Fitting a minibinder to a bacterial aminopeptidase

How does a small protein hold a surface that is part oily, part polar and part charged? This site on a bacterial aminopeptidase mixes nonpolar side chains, which favor burial, with arginines, histidines and a strand edge, which need polar partners if they give up water.

The target sequence is: MPDRAHHHPVDPELLPGARNAIDTCLRLKPQERITIITDTVTRGIAGALQSEVERVGSDYSLFVLEHHARRPLKYMPEIILDDLALSQVSIFAAQSQPGDLSARTQMTNVVNRHHIRHAHMVNINRQIMLEGMRADFCAVDELSQRLV

The starting binder, with 71 residues, is: HKPPYFFFFGGVLIQRPLITKNEELRKKLSAQFNKVDEVMAEHPPDDEEGKKAFQKAFDEFQKVVNEALKQ

Structure prediction before any mutation:
Amino acid sequence: MPDRAHHHPVDPELLPGARNAIDTCLRLKPQERITIITDTVTRGIAGALQSEVERVGSDYSLFVLEHHARRPLKYMPEIILDDLALSQVSIFAAQSQPGDLSARTQMTNVVNRHHIRHAHMVNINRQIMLEGMRADFCAVDELSQRLV
Amino acid sequence: HKPPYFFFFGGVLIQRPLITKNEELRKKLSAQFNKVDEVMAEHPPDDEEGKKAFQKAFDEFQKVVNEALKQ
């Protein structure tokens, strides 16, 4: 079962970076579906992302890895891969652990197969959210223009 | 047509998928993304050695993306 129903206190300092990820980077639209995959350590950051997804109004699922399998993951749980395949947007915001490469590869194979817009936030922490994810929009937009 | 875009800041890689009929290029892009993922997994984001490795891997990935955009 997805972990969406569990409320997590939102640190307001994380919201600007989370909004940048959702609006600017991923360009999530209300009619799109997003899958958020996180872990216990990263749940606070995922909570800020979840709050911004709710603001946009998109349907979503959130998975806390430790609720679905022992870590390090030998494989990505099928329930998560099946959910991911239904979405247009995805976020992996979790710690890596030794031996979990195969599980992350299963996830990114689904992302590629289904042409999902994906935010890969492996080992993301608070400093990245406060400093990196608040990055100058002009710099981010310049890279996006090169690709369009 | 919707060309993909990729960007990195602060140890986060945001990816829009590249849609191309060139199977060899698609495999190369996937392989390069996996290399960036492995660097991210091996190095905490506040590790100075990791920041250098990540930037190098991302620059190589960006080169492949730029080649794909010339199609």

The binder pairs its second strand with a target strand and lays its first helix alongside. Each variant edits the template, the best binder so far. All structures and binding effects here are computed, not measured.

Q: What is your best estimate of whether L13F/A41G strengthens, weakens or preserves binding?

A: It strengthens binding, by this estimate. In the second strand, F13 keeps the backbone hydrogen bond to target H120. In the first helix, G41 keeps its own to target S96, while binder F33 newly reaches target V111. Losing a methyl group may let the helix sit closer, though neither edit is tested alone. Both enter the template.

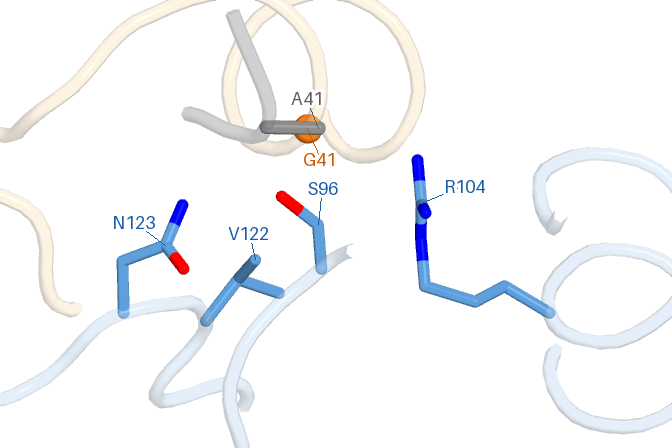
A41G near target S96, R104, V122 and N123, with the old side chain gray, the new one orange and target residues blue. Throughout, dashed lines are the polar contacts of just the one model drawn; only those that persist from model to model count as bonds in the text.

Q: Is F9S/P17H a gain-of-affinity pair?

A: No, it reduces predicted affinity. F9, in the first strand, lies against target G132 and F137, a contact that small, polar serine gives up. Loop residue P17 rests on target H115, I116 and R117, whereas histidine only grazes R117. The binder shifts, and either loss could matter.

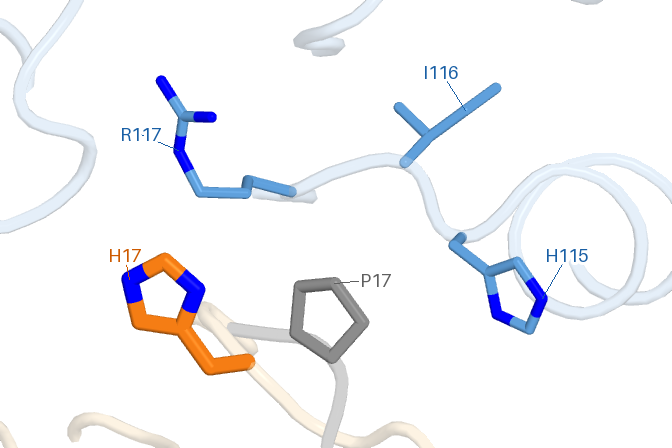
P17H beside target H115, I116 and R117.

Q: In your view, is R16E/D37S a gain or a loss for binding?

A: Seemingly neither; the prediction is a wash. On the second strand, E16 turns a like-charge encounter with target R27 into a salt bridge. On the helix, S37 gives up aspartate's salt bridge to target R104 but still hydrogen bonds to R104 and H120. The effects may cancel as the binder resettles. The template stands.

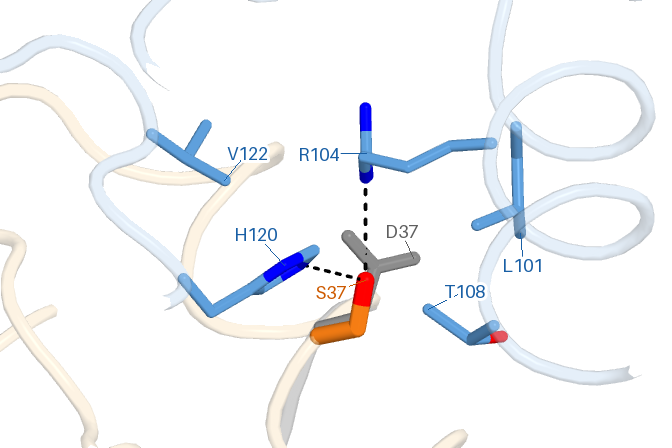
D37S among target R104, T108 and H120.

Q: Would you expect V12Q/M40Y to strengthen, weaken or preserve binding?

A: It weakens binding greatly, by this estimate. Strand residue V12 touches the nonpolar target I124 and M133; polar glutamine merely brushes I128. On the helix, Y40 keeps target V122 and gains a backbone hydrogen bond to S96, but loses methionine's contact with H120. The binder moves, suggesting that one or both replacements fit poorly.

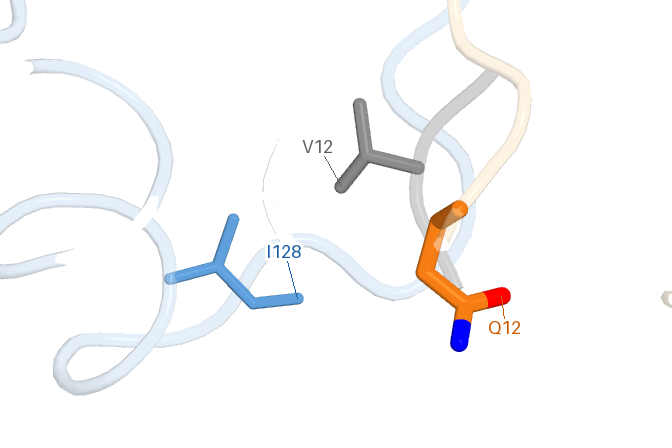
V12Q near target I128, with the old binder laid onto the new pose.

Q: Does P3Y/F9Y gain affinity?

A: No, predicted affinity is about unchanged. Loop residue P3 hardly reaches target R27, and tyrosine finds no lasting partner. Y9 stays on target G132 and trades F137 for I128, so another aromatic ring seems acceptable here. Neither edit is kept.

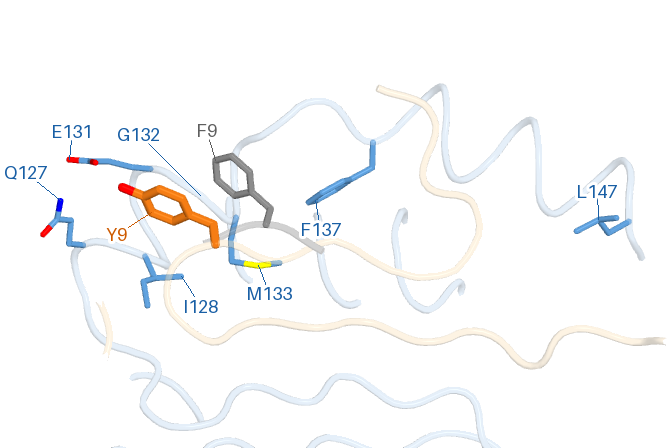
F9Y near target I128, G132, M133 and F137.

Q: Would you call F7Y/E38K a gain or a loss?

A: Seemingly a loss, as modelled. On the first strand, Y7 keeps target F137 and adds C25. On the helix, K38 touches target L101 just as glutamate does. These contacts do not explain the decline, though lysine brings positive charge toward the helix bearing target R104, and binder F33 loses target V111.

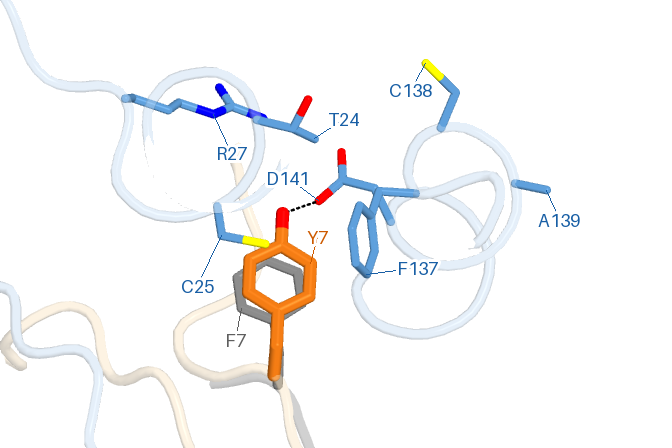
F7Y near target C25, F137 and D141.

Q: By your estimate, does M40W/P45H strengthen, weaken or preserve binding?

A: It weakens predicted binding sharply. W40 hydrogen bonds to the backbone of target V122 but leaves H120. In the following loop, P45 sits against target N123 and I128, while histidine scarcely reaches N123. The binder shifts, perhaps because a rigid indole cannot settle where flexible methionine does.

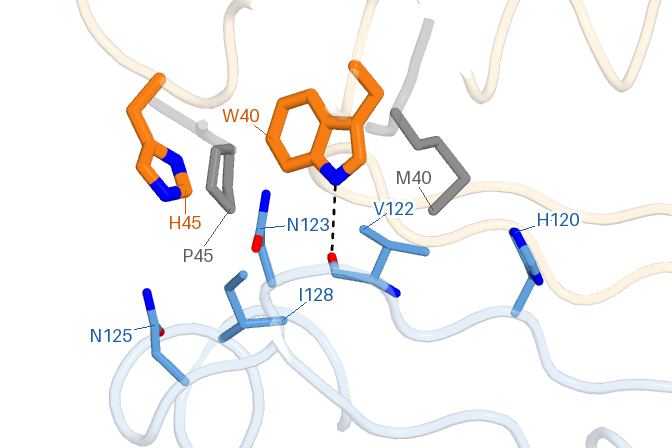
M40W and P45H near target H120, V122, N123 and I128.

Q: Is P4Y/F33T/M40T a gain-of-affinity combination?

A: No, predicted affinity falls a long way. Y4 loses the loop proline's contact with target D141. Helix residue F33 spans target T108, V111, H118 and H120, and threonine holds none of them. T40 retains V122 but not H120. The binder moves; shortening the helix's nonpolar side chains is a plausible cause, though the blame cannot be divided.

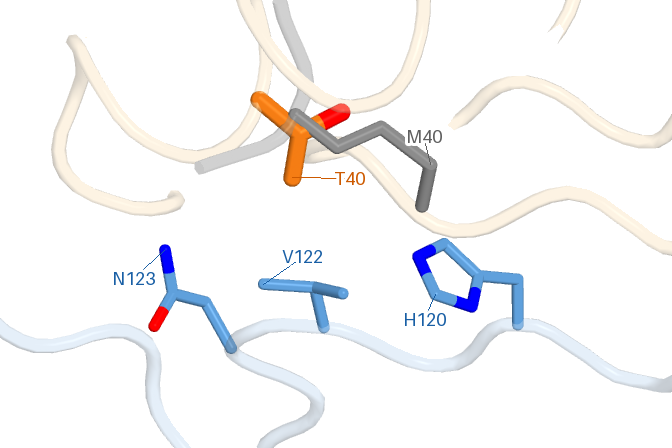
M40T beside target H120, V122 and N123.

Q: Is P3Y/G41Y a gain or a loss, do you think?

A: Seemingly a heavy loss in predicted binding. The complex cannot be modelled reliably, so the new contacts are unknown. Since P3Y is tolerated alongside F9Y, suspicion falls on Y41, which puts a large ring where glycine's backbone approaches target S96.

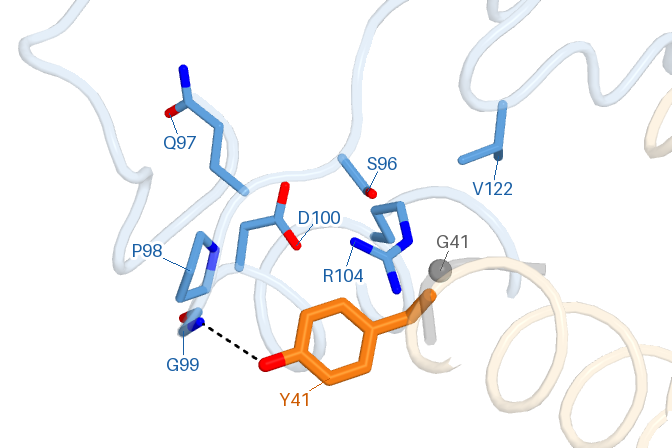
G41Y near target S96, Q97, P98 and R104.

Q: What is your estimate for F6Y/R16Y/L29R: stronger, weaker or preserved binding?

A: Stronger, by this estimate. Y16 still lies against target R117 and hydrogen bonds to the backbone of C25, but no longer places a positive charge beside R27. Strand position 6 and helix position 29 make no lasting target contact before or after. The binder shifts, and its Q15 gains a hydrogen bond to target N112. Relief of repulsion is a reasonable but untested explanation. All three edits join the template.

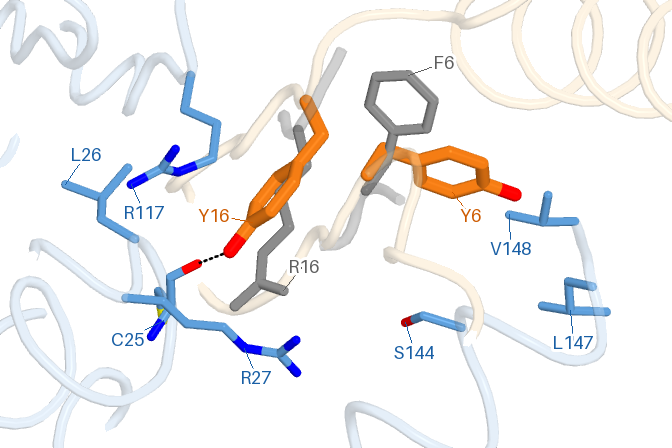
R16Y and F6Y, with target C25, R27, R117 and L147.

Q: Does P4F/F9L raise affinity?

A: No, computed affinity stays about level. F4 gives up proline's contact with target R27. F9 only skims target G132 in this template, and leucine rests against it, so position 9 apparently need not be aromatic. The template stands.

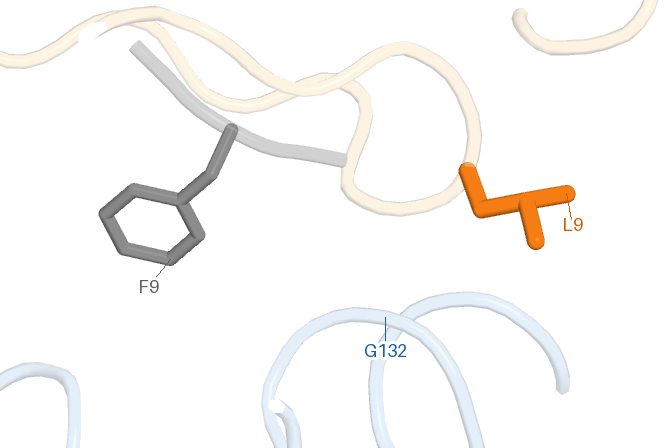
F9L beside target G132, with the old binder laid onto the new pose.

Q: How would you judge P4V/N34Q, gain or loss?

A: Seemingly neither, in the prediction. V4 also lets go of target R27. Helix residue N34 hydrogen bonds to target T108 and N109, while the longer glutamine only brushes L101 and T105. Those bonds appear dispensable, perhaps because water can replace them. Neither edit is kept.

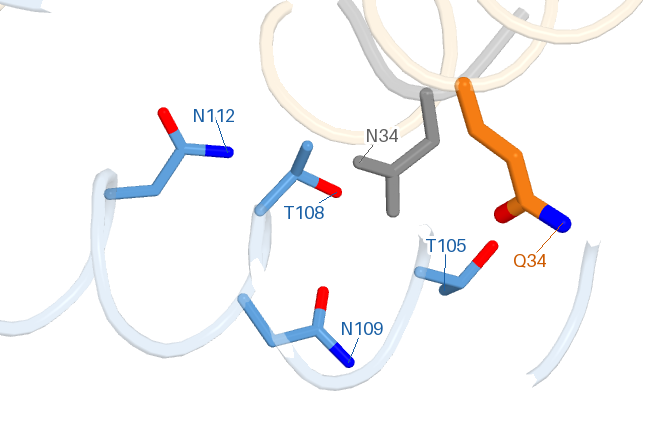
N34Q near target T105, T108, N109 and N112.

Q: Do you expect F7A/E38I to strengthen, weaken or preserve binding?

A: It weakens binding, by this estimate. F7 only grazes target Q145 in this template, and alanine has no partner. I38 keeps the contact with target L101. Such small differences explain little, although this is another decline that accompanies replacing both F7 and E38.

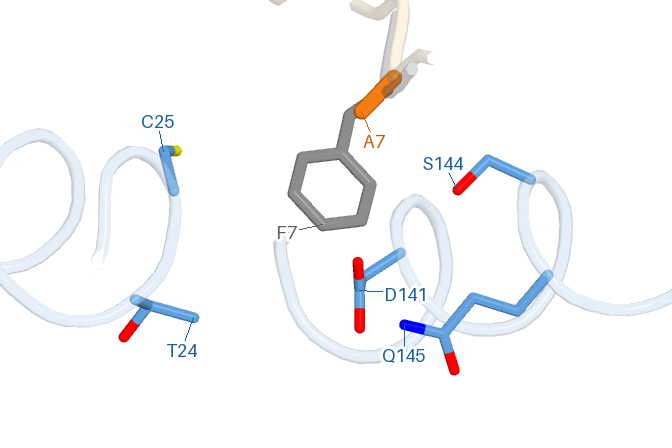
F7A near target C25, D141 and Q145.

Q: Is Y6F/N34L a gain-of-affinity pair?

A: No, it lowers predicted affinity, even though F6 newly contacts target C25 and F137. L34 replaces hydrogen bonds with nonpolar contact against target T105 and T108, and binder F33 loses target H118. Since glutamine drops the same bonds without evident cost, leucine may simply suit this polar spot less well, or the missing hydroxyl at position 6 may matter.

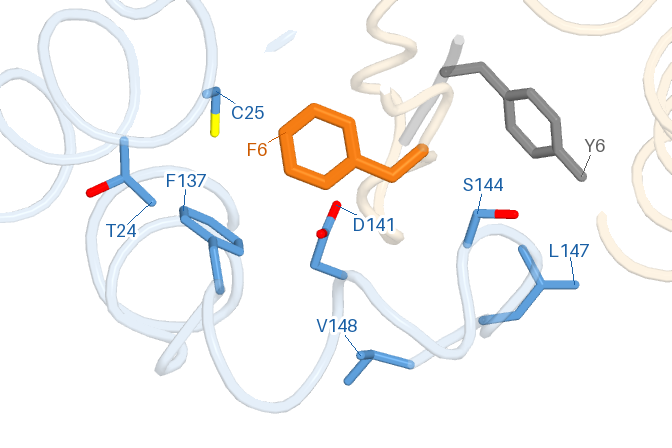
Y6F near target C25, F137 and L147.

Q: In your view, is H1S/L18V a gain or a loss?

A: Seemingly a gain in predicted binding. At the chain's start, S1 just brushes target R27, where histidine has no partner, and binder P3 now rests against that arginine. Loop position 18 stays clear of the target with either side chain. The contacts offer no clear reason for the gain. Both edits enter the template.

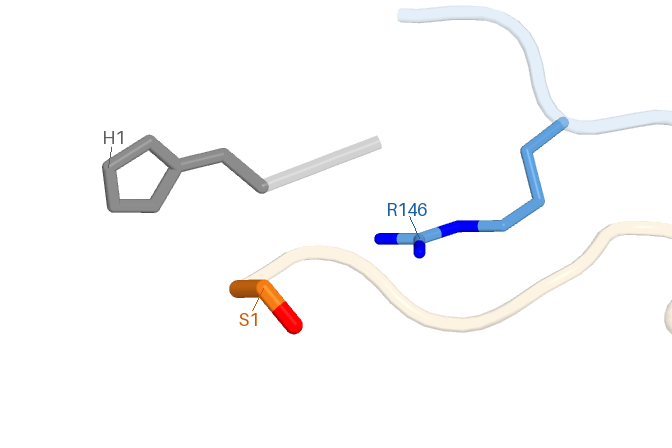
H1S with target R146, the old binder laid onto the new pose.

Q: What is your best estimate of whether F8Y/G41A strengthens, weakens or preserves binding?

A: It weakens binding greatly, by this estimate. Strand position 8 has no lasting target contact with either ring. A41 keeps the backbone hydrogen bond to target S96, but binder F33 loses target V111, reversing a gain that accompanies A41G. This suggests that even a methyl group hinders the helix's fit, although F8Y is not ruled out.

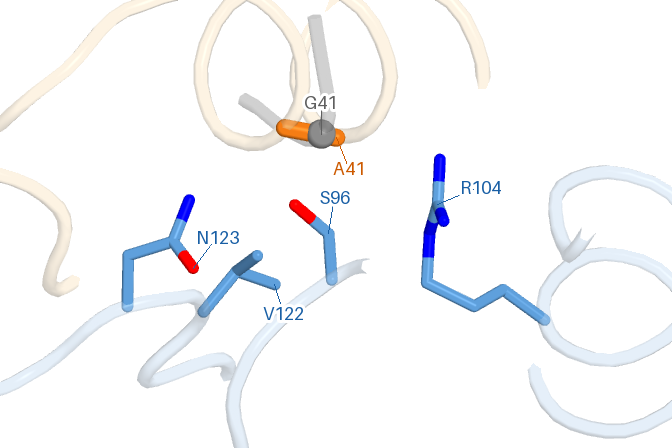
G41A near target S96, R104, V122 and N123.

The best design overall carries H1S/F6Y/L13F/R16Y/L18V/L29R/A41G. It is predicted to bind far better than the starting binder, with a confidently modelled interface.

Its sequence is: SKPPYYFFFGGVFIQYPVITKNEELRKKRSAQFNKVDEVMGEHPPDDEEGKKAFQKAFDEFQKVVNEALKQ

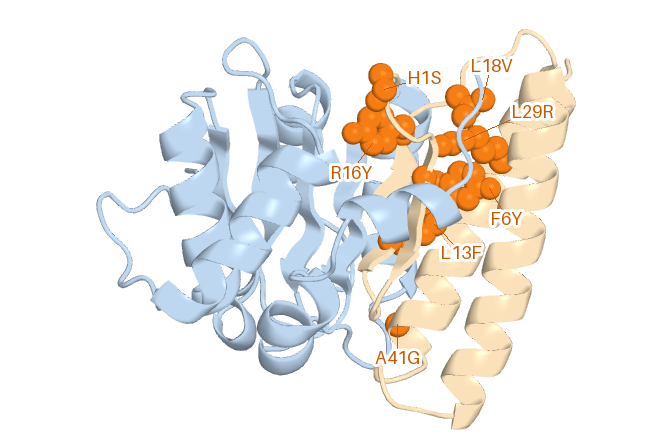
The whole final complex, with the target pale blue, the binder pale orange and side chains that differ from the start as orange spheres.

What, then, does this target want? The predictions favor a strand whose backbone pairs with target H118 and H120 through binder positions 15 and 13. Around it they favor nonpolar side chains: V12 against target M121 and M133, I14 against C25 and A119, and P17 against H115 and R117. Binder position 9 accepts phenylalanine, tyrosine or leucine. Tyrosine at 16 appears preferable to arginine beside the target's own arginines.

On the helix, the predictions favor a large ring at 33, a hydrogen-bonding residue at 37 facing target R104 and H120, flexible methionine at 40 and glycine at 41, followed by proline at 45. Polar residues at 34, and F7 and E38, are best retained, on weaker evidence, while positions 3 and 4 seem permissive.

Because the edits come in groups, these preferences are inferences. The predictions argue most firmly against replacing M40 with something bulkier or shorter, or adding a side chain at 41, and more tentatively against shrinking F33 or making positions 9 and 12 polar and nonaromatic.